Nanobody design against a Bradyrhizobium Rap1a domain protein

The target is the Rap1a immunity protein domain-containing protein from Bradyrhizobium sp.

Target sequence: MIKSPGIAIIASITMLPGGLPASDANAQALTVEQFQHPKGERDLNYNKSYLEGIRDGLIAYNMSVEDRLFCLGGMPPLLTFEQASDTLLKWARKRKGDAAGLPLGLALLYSLKESFPCKSPPR

Starting nanobody, numbered sequentially along the chain: DVQLVESGGGLVQPGGSLRLSCAASESISSLGLMAWYRQGPGEQRELVAVITRGGTTGYADSVKGRFTISRDNAKNMVYLLMSNLRPEDTAVYYCNRYAGEPWGQGTQVTVSS

Here is the predicted structure of the unmutated complex.
Amino acid sequence: MIKSPGIAIIASITMLPGGLPASDANAQALTVEQFQHPKGERDLNYNKSYLEGIRDGLIAYNMSVEDRLFCLGGMPPLLTFEQASDTLLKWARKRKGDAAGLPLGLALLYSLKESFPCKSPPR
Amino acid sequence: DVQLVESGGGLVQPGGSLRLSCAASESISSLGLMAWYRQGPGEQRELVAVITRGGTTGYADSVKGRFTISRDNAKNMVYLLMSNLRPEDTAVYYCNRYAGEPWGQGTQVTVSS
Repeated sequence: MIKSPGIAIIASITMLPGGLPASDANAQALTVEQFQHPKGERDLNYNKSYLEGIRDGLIAYNMSVEDRLFCLGGMPPLLTFEQASDTLLKWARKRKGDAAGLPLGLALLYSLKESFPCKSPPR
Repeated sequence: DVQLVESGGGLVQPGGSLRLSCAASESISSLGLMAWYRQGPGEQRELVAVITRGGTTGYADSVKGRFTISRDNAKNMVYLLMSNLRPEDTAVYYCNRYAGEPWGQGTQVTVSS
């Protein structure tokens, strides 16, 4: 019984609709390395949908808690797929392969925390 | 493409309330994370509230405690109940999936005495 909200959201994204039914129980989350090396358009489309699902879960969680994990700043952004992907890939490149085995959701979270740190809250 | 129609805006005095509605052309269950945004005069569009398919909500700090987002998946509706309205809440309000396109025309909310 795993009840971590962030982990549960990520696991749900990787396991459910229209996916690969035969391997759901043993499926691994998409890794940084897999995201970096798509093989053709099918991988690109899958990777985009996967990252968007993770992004949506992180955004919802981050807005639901008092102590935000990252802060998208006074200029609002929408965190588009392109911005999320770029943020993650720049972060991974700095790590020179050390992040390759990380689940994409953790990598996205860490990259957002580094790129969009929360400042001291105003009074 | 999903079509989203916002309604329920209007002119209201400070401290007043309004309920915005968003009608979707497709099932919002399949759209996932739904959101309300607003764009004030001369400002960029900002995220106001989000709601997951399962009903978990999140709010921008400026509206927390005053605004309530809800969804009715059976009716393909998303709502924003705005209470204790302030002049700085004046904006065009838009409904969409998170980071989605295209945008509807929005609904104008004006808070003025």

All structures and binding outcomes here are computed predictions, not measurements.

The first mutant carries Tyr98→Phe in the binder's CDR3. Tyr98 lies against target Arg55 and Ile59 and hydrogen-bonds to the backbone of target Leu79. Predicted affinity falls sharply, so the starting design remains the template, the best design so far. No reliable binding arrangement emerges. Since only the hydroxyl is removed, its hydrogen bond probably anchors the ring.

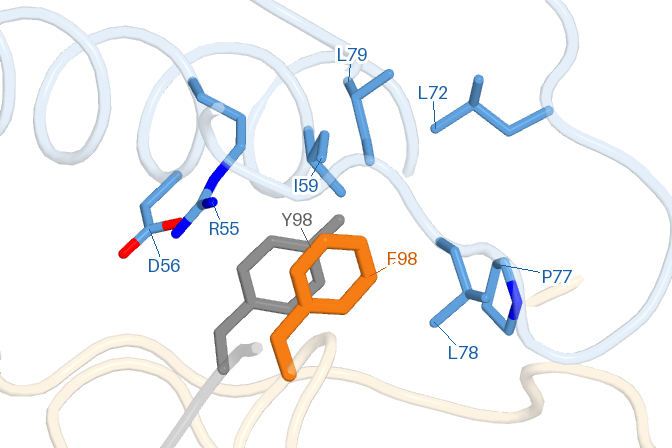
Tyr98→Phe, with the old side chain gray, the new one orange, and target residues, including Arg55, Ile59 and Leu79, blue. Each close-up shows one of several predicted models, with close polar atoms joined by dashes; only those that persist from model to model count as bonds in the text.

Tyr98→Gly removes the whole side chain that reaches target Arg55, Ile59 and Leu79. The calculation strongly favors this mutant, which becomes the template. The binder shifts, and Gly98 forms a backbone-to-backbone hydrogen bond with target Leu78. Binder Tyr37 gains contact with target Pro76, binder Thr52 meets target Asp56, and binder Lys64 bonds to the backbone of target Met63. Glycine probably lets the main chain approach in a way that a ring prevents.

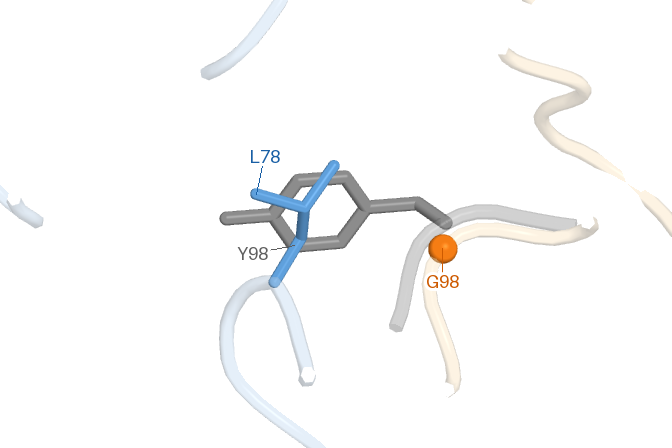
Tyr98→Gly beside target Leu78, with the old binder superimposed on the new arrangement.

The next mutant combines Leu33→Ile in CDR1, Thr52→Arg and Arg53→Pro in CDR2, and Gly100→Arg in CDR3. Leu33 touches target Asp56 and Ile59, with a backbone hydrogen bond to the aspartate, which Thr52 also touches. Arg53 has no lasting partner, and Gly100 grazes target Pro76. The result is a much poorer predicted binder. Arg52 reaches target Ala60 and Arg100 forms a salt bridge with target Glu52, but the binder moves, Ile33 keeps only its packing against target Asp56, and the bond from Gly98 to target Leu78 is lost. The new contacts apparently fail to compensate, though no single replacement can be blamed.

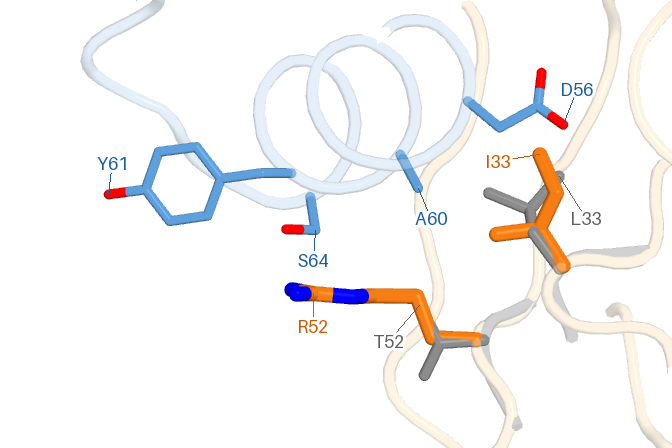
Leu33→Ile and Thr52→Arg near target Asp56 and Ala60, with the old binder superimposed on the new arrangement.

Arg53→Ala and Gly54→Ser change two CDR2 residues that have no persistent contact with the target. Predicted affinity drops steeply. Neither new residue engages the target, while binder Thr52 loses target Asp56 and binder Trp103 loses target Pro76. The effect may be indirect, through the shape of the loop.

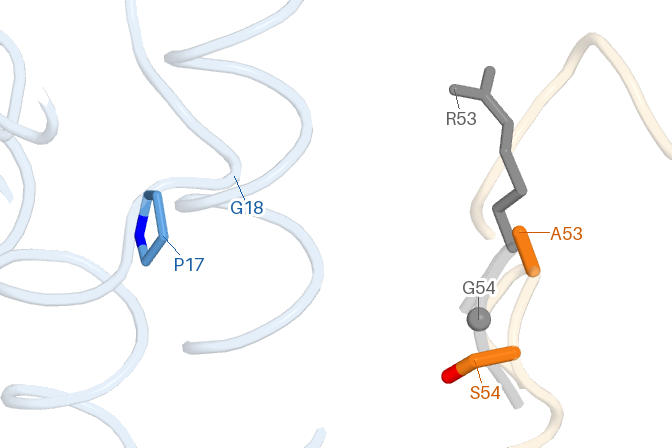
Arg53→Ala and Gly54→Ser, shown with target Pro17 and Gly18.

Ser30→Thr, Arg53→Ala, Gly54→Ala and Gly98→Leu are tried together. Of the old residues, only Gly98 holds the target steadily, through the backbone of Leu78. The combination is heavily disfavored by the calculation and yields no dependable complex. Leucine might obstruct the close backbone approach, but the CDR1 and CDR2 replacements could also be responsible.

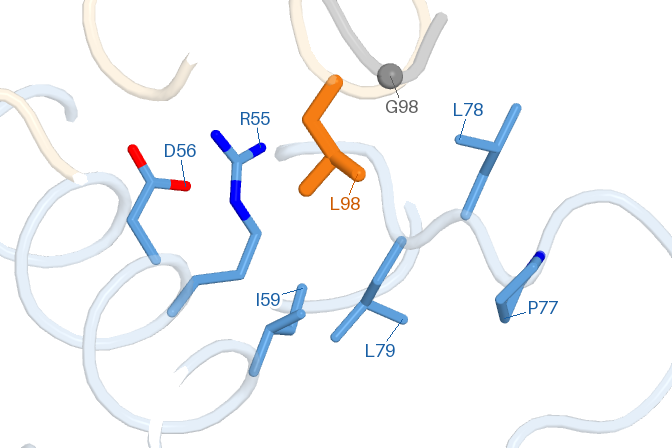
Gly98→Leu among target Arg55, Ile59, Leu78 and Leu79.

Leu33→Ile is then tested alone, at the residue resting on target Asp56 and Ile59. This mutant is a far poorer predicted binder than the template. Ile33 retains both contacts and the backbone hydrogen bond, so the contacts do not explain the loss.

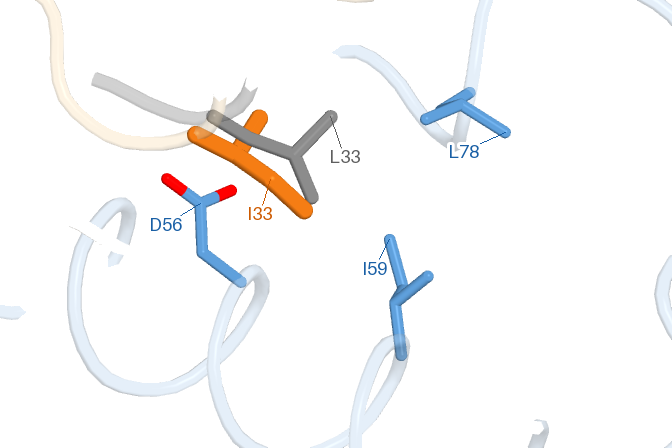
Leu33→Ile beside target Asp56, Ile59 and Leu78.

Leu33→Met offers the same target residues, Asp56 and Ile59, a longer, unbranched side chain. Predicted affinity falls a long way, and the binder cannot be placed with confidence. The arrangement adopted with Gly98 seems to depend on leucine's particular shape.

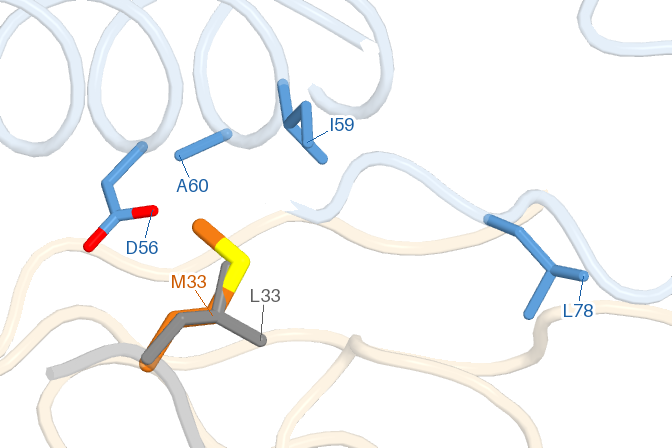
Leu33→Met near target Asp56, Ile59 and Ala60.

Leu33→Lys is paired with Ala99→Met, changing the leucine on target Asp56 and Ile59 and a CDR3 alanine that brushes target Pro76 and Pro77. The calculation strongly disfavors the pair and finds no convincing complex. Lysine could in principle pair with the aspartate, but its charge may be costly beside the isoleucine. Its effect cannot be separated from that of Met99.

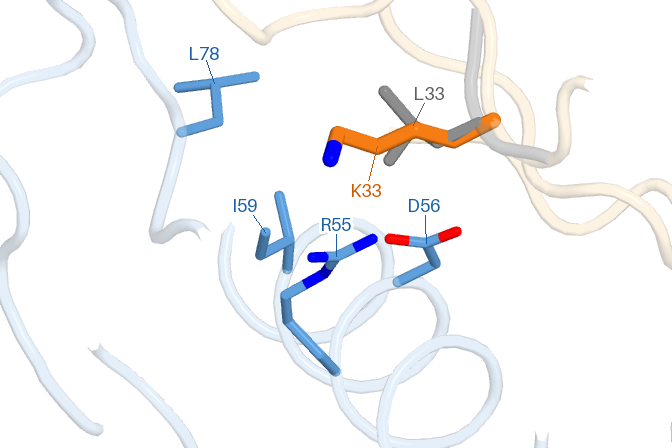
Leu33→Lys near target Asp56 and Ile59, with the mutant superimposed on the template's arrangement.

Another mutant brings together Leu33→Met, Tyr59→His, Gly98→Tyr and Ala99→Glu. In the template, Leu33 sits on target Asp56 and Ile59, Tyr59 of CDR2 skims target Met63, Gly98 bonds to target Leu78, and Ala99 lightly meets target Pro76 and Pro77. Predicted affinity rises, and all four replacements enter the template.

Met33 touches target Asp56 and Ile59 without the backbone bond, and His59 remains peripheral. The restored Tyr98 lies against target Arg55, Ile59 and Leu78 and bonds to the Leu79 backbone again. Glu99 forms a salt bridge with target Arg55, touches target Thr80 and bonds to the backbone of target Phe81, although it sits near the target's acidic Glu52 and Glu82. No replacement can take sole credit. Met33 is disfavored alone yet accepted here, which suggests that its value depends on its neighbors, perhaps on Tyr98, with which it shares target Ile59.

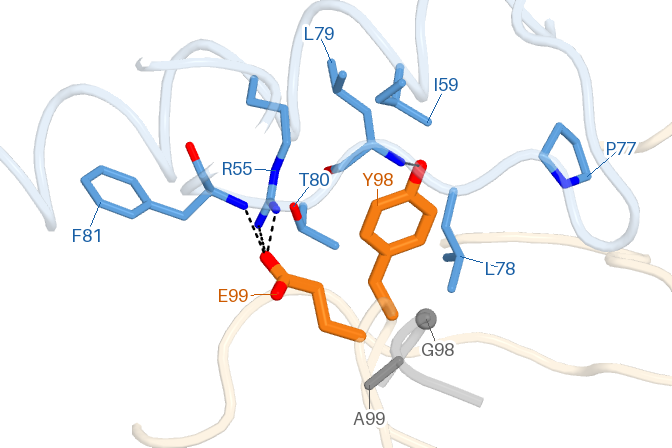
Gly98→Tyr and Ala99→Glu with target Arg55, Ile59 and Pro77 through Phe81.

Met33→Ile and Val50→Phe alter two contacts with the target helix: Met33 on Asp56 and Ile59, and Val50 of CDR2 on Ala60 and Met63. The mutant is a much poorer predicted binder, with no well-defined placement. Phenylalanine may be too large to fit against the helix, and isoleucine at binder position 33 is already suspect from the earlier template.

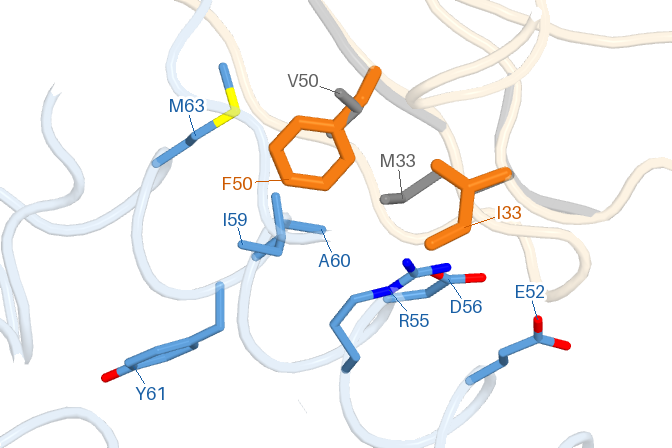
Val50→Phe and Met33→Ile near target Asp56, Ile59, Ala60 and Met63, with the mutant superimposed on the template's arrangement.

Thr56→Met in CDR2 comes with Glu99→Pro. Binder Thr56 only grazes target Ala60, while Glu99 engages target Arg55, Thr80 and Phe81 close to target Glu52 and Glu82. The pair is favored by the calculation and carried forward. Met56 settles against target Ala60, and Pro99 against target Leu78 and Thr80. Relief of charge repulsion may outweigh the lost salt bridge and hydrogen bond, though this mutant cannot distinguish that from added nonpolar contact.

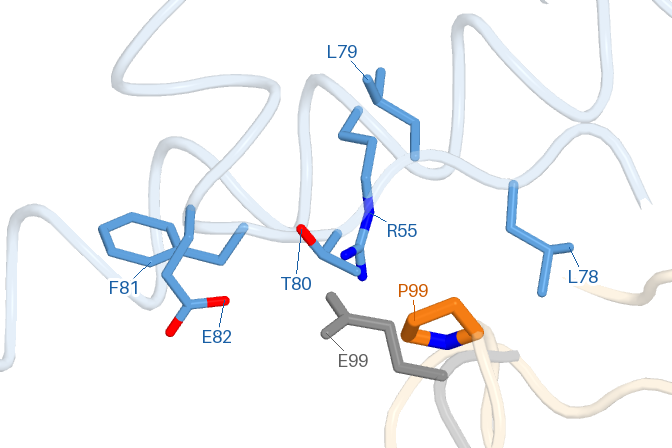
Glu99→Pro with target Arg55, Leu78, Thr80 and Glu82.

Tyr98→Met substitutes a flexible chain for the ring that contacts target Arg55, Ile59 and Leu78 and bonds to Leu79. A large fall in predicted affinity follows. Met98 makes only glancing contact with target Arg55 and Leu78, and binder Tyr37 loses that leucine. New contacts from binder Leu47 to target Pro77 and from binder Lys64 to target Ser64 apparently cannot replace the ring and its hydroxyl.

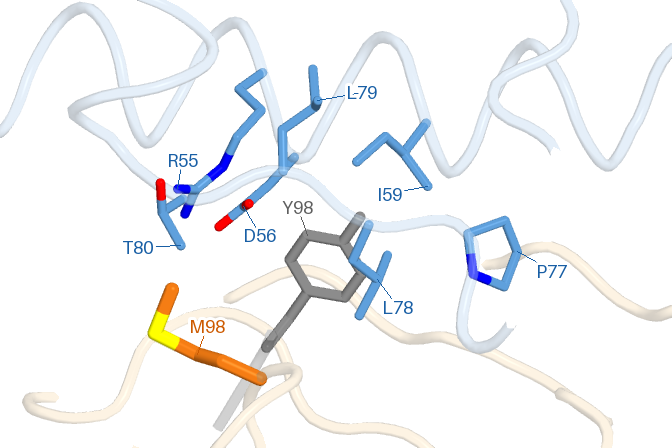
Tyr98→Met among target Arg55, Ile59, Leu78 and Leu79.

Met56→Thr and Pro99→Ala shrink the binder residues that rest on target Ala60 and on target Leu78 and Thr80, respectively. Predicted affinity is essentially unchanged, and the template is kept. Thr56 scarcely reaches target Ala60, and Ala99 retains only target Leu78. The extra packing therefore seems to matter little, and the earlier gain probably owes more to removing Glu99.

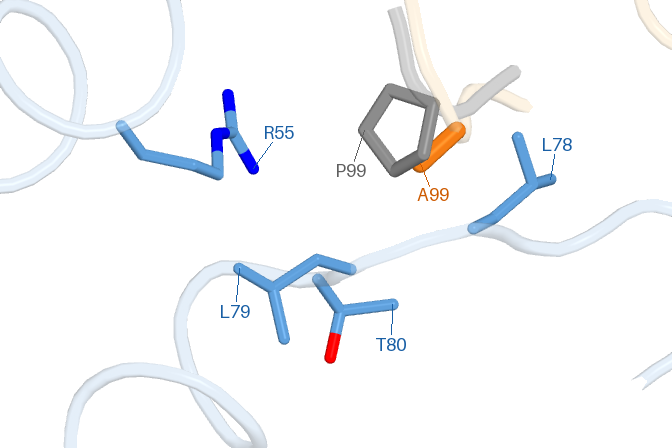
Pro99→Ala beside target Arg55, Leu78 and Thr80.

Gly58→Ser is combined with Tyr98→Trp. Gly58 in CDR2 lightly touches target Ala60, Met63 and Ser64, while Tyr98 spans from target Arg55 and Ile59 to Leu78 and Leu79. The calculation strongly disfavors the mutant and gives no trustworthy complex. Tryptophan is bulkier and lacks the hydroxyl, a plausible cause, although serine might also crowd the helix.

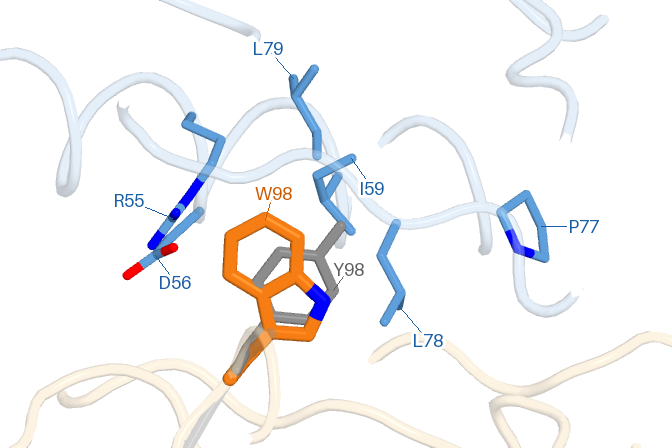
Tyr98→Trp near target Arg55, Ile59 and Leu79, with the mutant superimposed on the template's arrangement.

His59→Leu changes a binder residue at the very edge of contact with target Met63. The mutant is about as good a predicted binder as the template, which stays. Leu59 touches that methionine just as faintly, consistent with neither side chain contributing much.

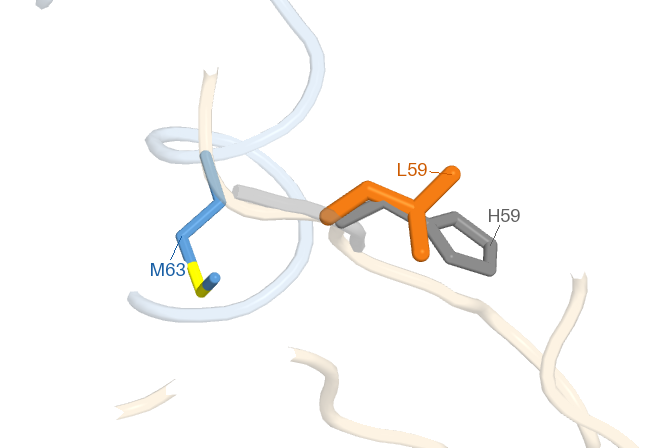
His59→Leu beside target Met63.

Val50→Ile and Tyr98→Ser enlarge the residue on target Ala60 and Met63 and shorten the one reaching target Arg55, Ile59, Leu78 and Leu79. Predicted affinity falls markedly. Ile50 adds target Ile59 and binder Met33 gains target Leu78, but Ser98 finds no stable partner. Binder Tyr37 also loses target Leu78, and binder Thr57 loses its bond to target Ser64. Serine's hydroxyl probably cannot reach as far as tyrosine's, though Ile50 may share the blame.

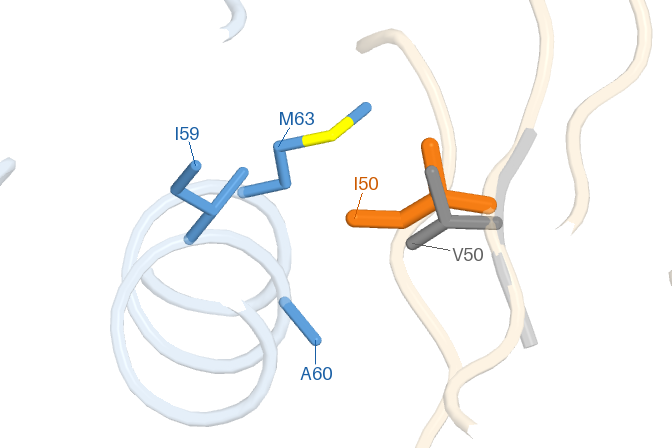
Val50→Ile against target Ile59, Ala60 and Met63.

The best design overall is the template established by Thr56→Met and Glu99→Pro. It differs from the start by Leu33→Met, Thr56→Met, Tyr59→His and Ala99→Pro, and is a far better predicted binder, with a confidently modelled interface. Because restoring Thr56 and Ala99 changes little, the net gain probably comes from binder position 33, position 59 or both.

Final sequence: DVQLVESGGGLVQPGGSLRLSCAASESISSLGMMAWYRQGPGEQRELVAVITRGGMTGHADSVKGRFTISRDNAKNMVYLLMSNLRPEDTAVYYCNRYPGEPWGQGTQVTVSS

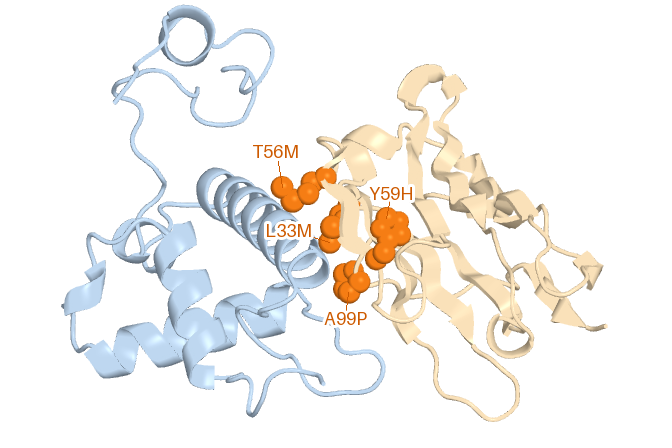
The final complex, with the target pale blue, the binder pale orange, and side chains that differ from the start as orange spheres.

The predictions favor a binder that holds both the target helix from Arg55 to Ser64 and the target loop from Met75 to Thr80. Binder Tyr98 links them, with a ring for packing and a hydroxyl for the backbone of target Leu79. Glycine offers a different arrangement, but every mutant with Phe, Leu, Met, Trp or Ser there is disfavored. Binder position 33 needs a nonpolar side chain suited to its context, apparently leucine with Gly98 and methionine in the final setting with Tyr98. The small, nonpolar Val50 covers target Ala60 and Met63. The unvaried framework adds Tyr37 on target Leu78, Gln44 on target Met75, Leu47 on target Met63, and a salt bridge from Asp61 to target Arg68.

Elsewhere on the binder, the calculation prefers a compact, uncharged proline or alanine at position 99, and accepts Met or Thr at 56 and His or Leu at 59. It argues against isoleucine at 33 and, on the weaker evidence of combined replacements, against lysine at 33, glutamate at 99, larger residues at 50 and changes to Arg53 and Gly54.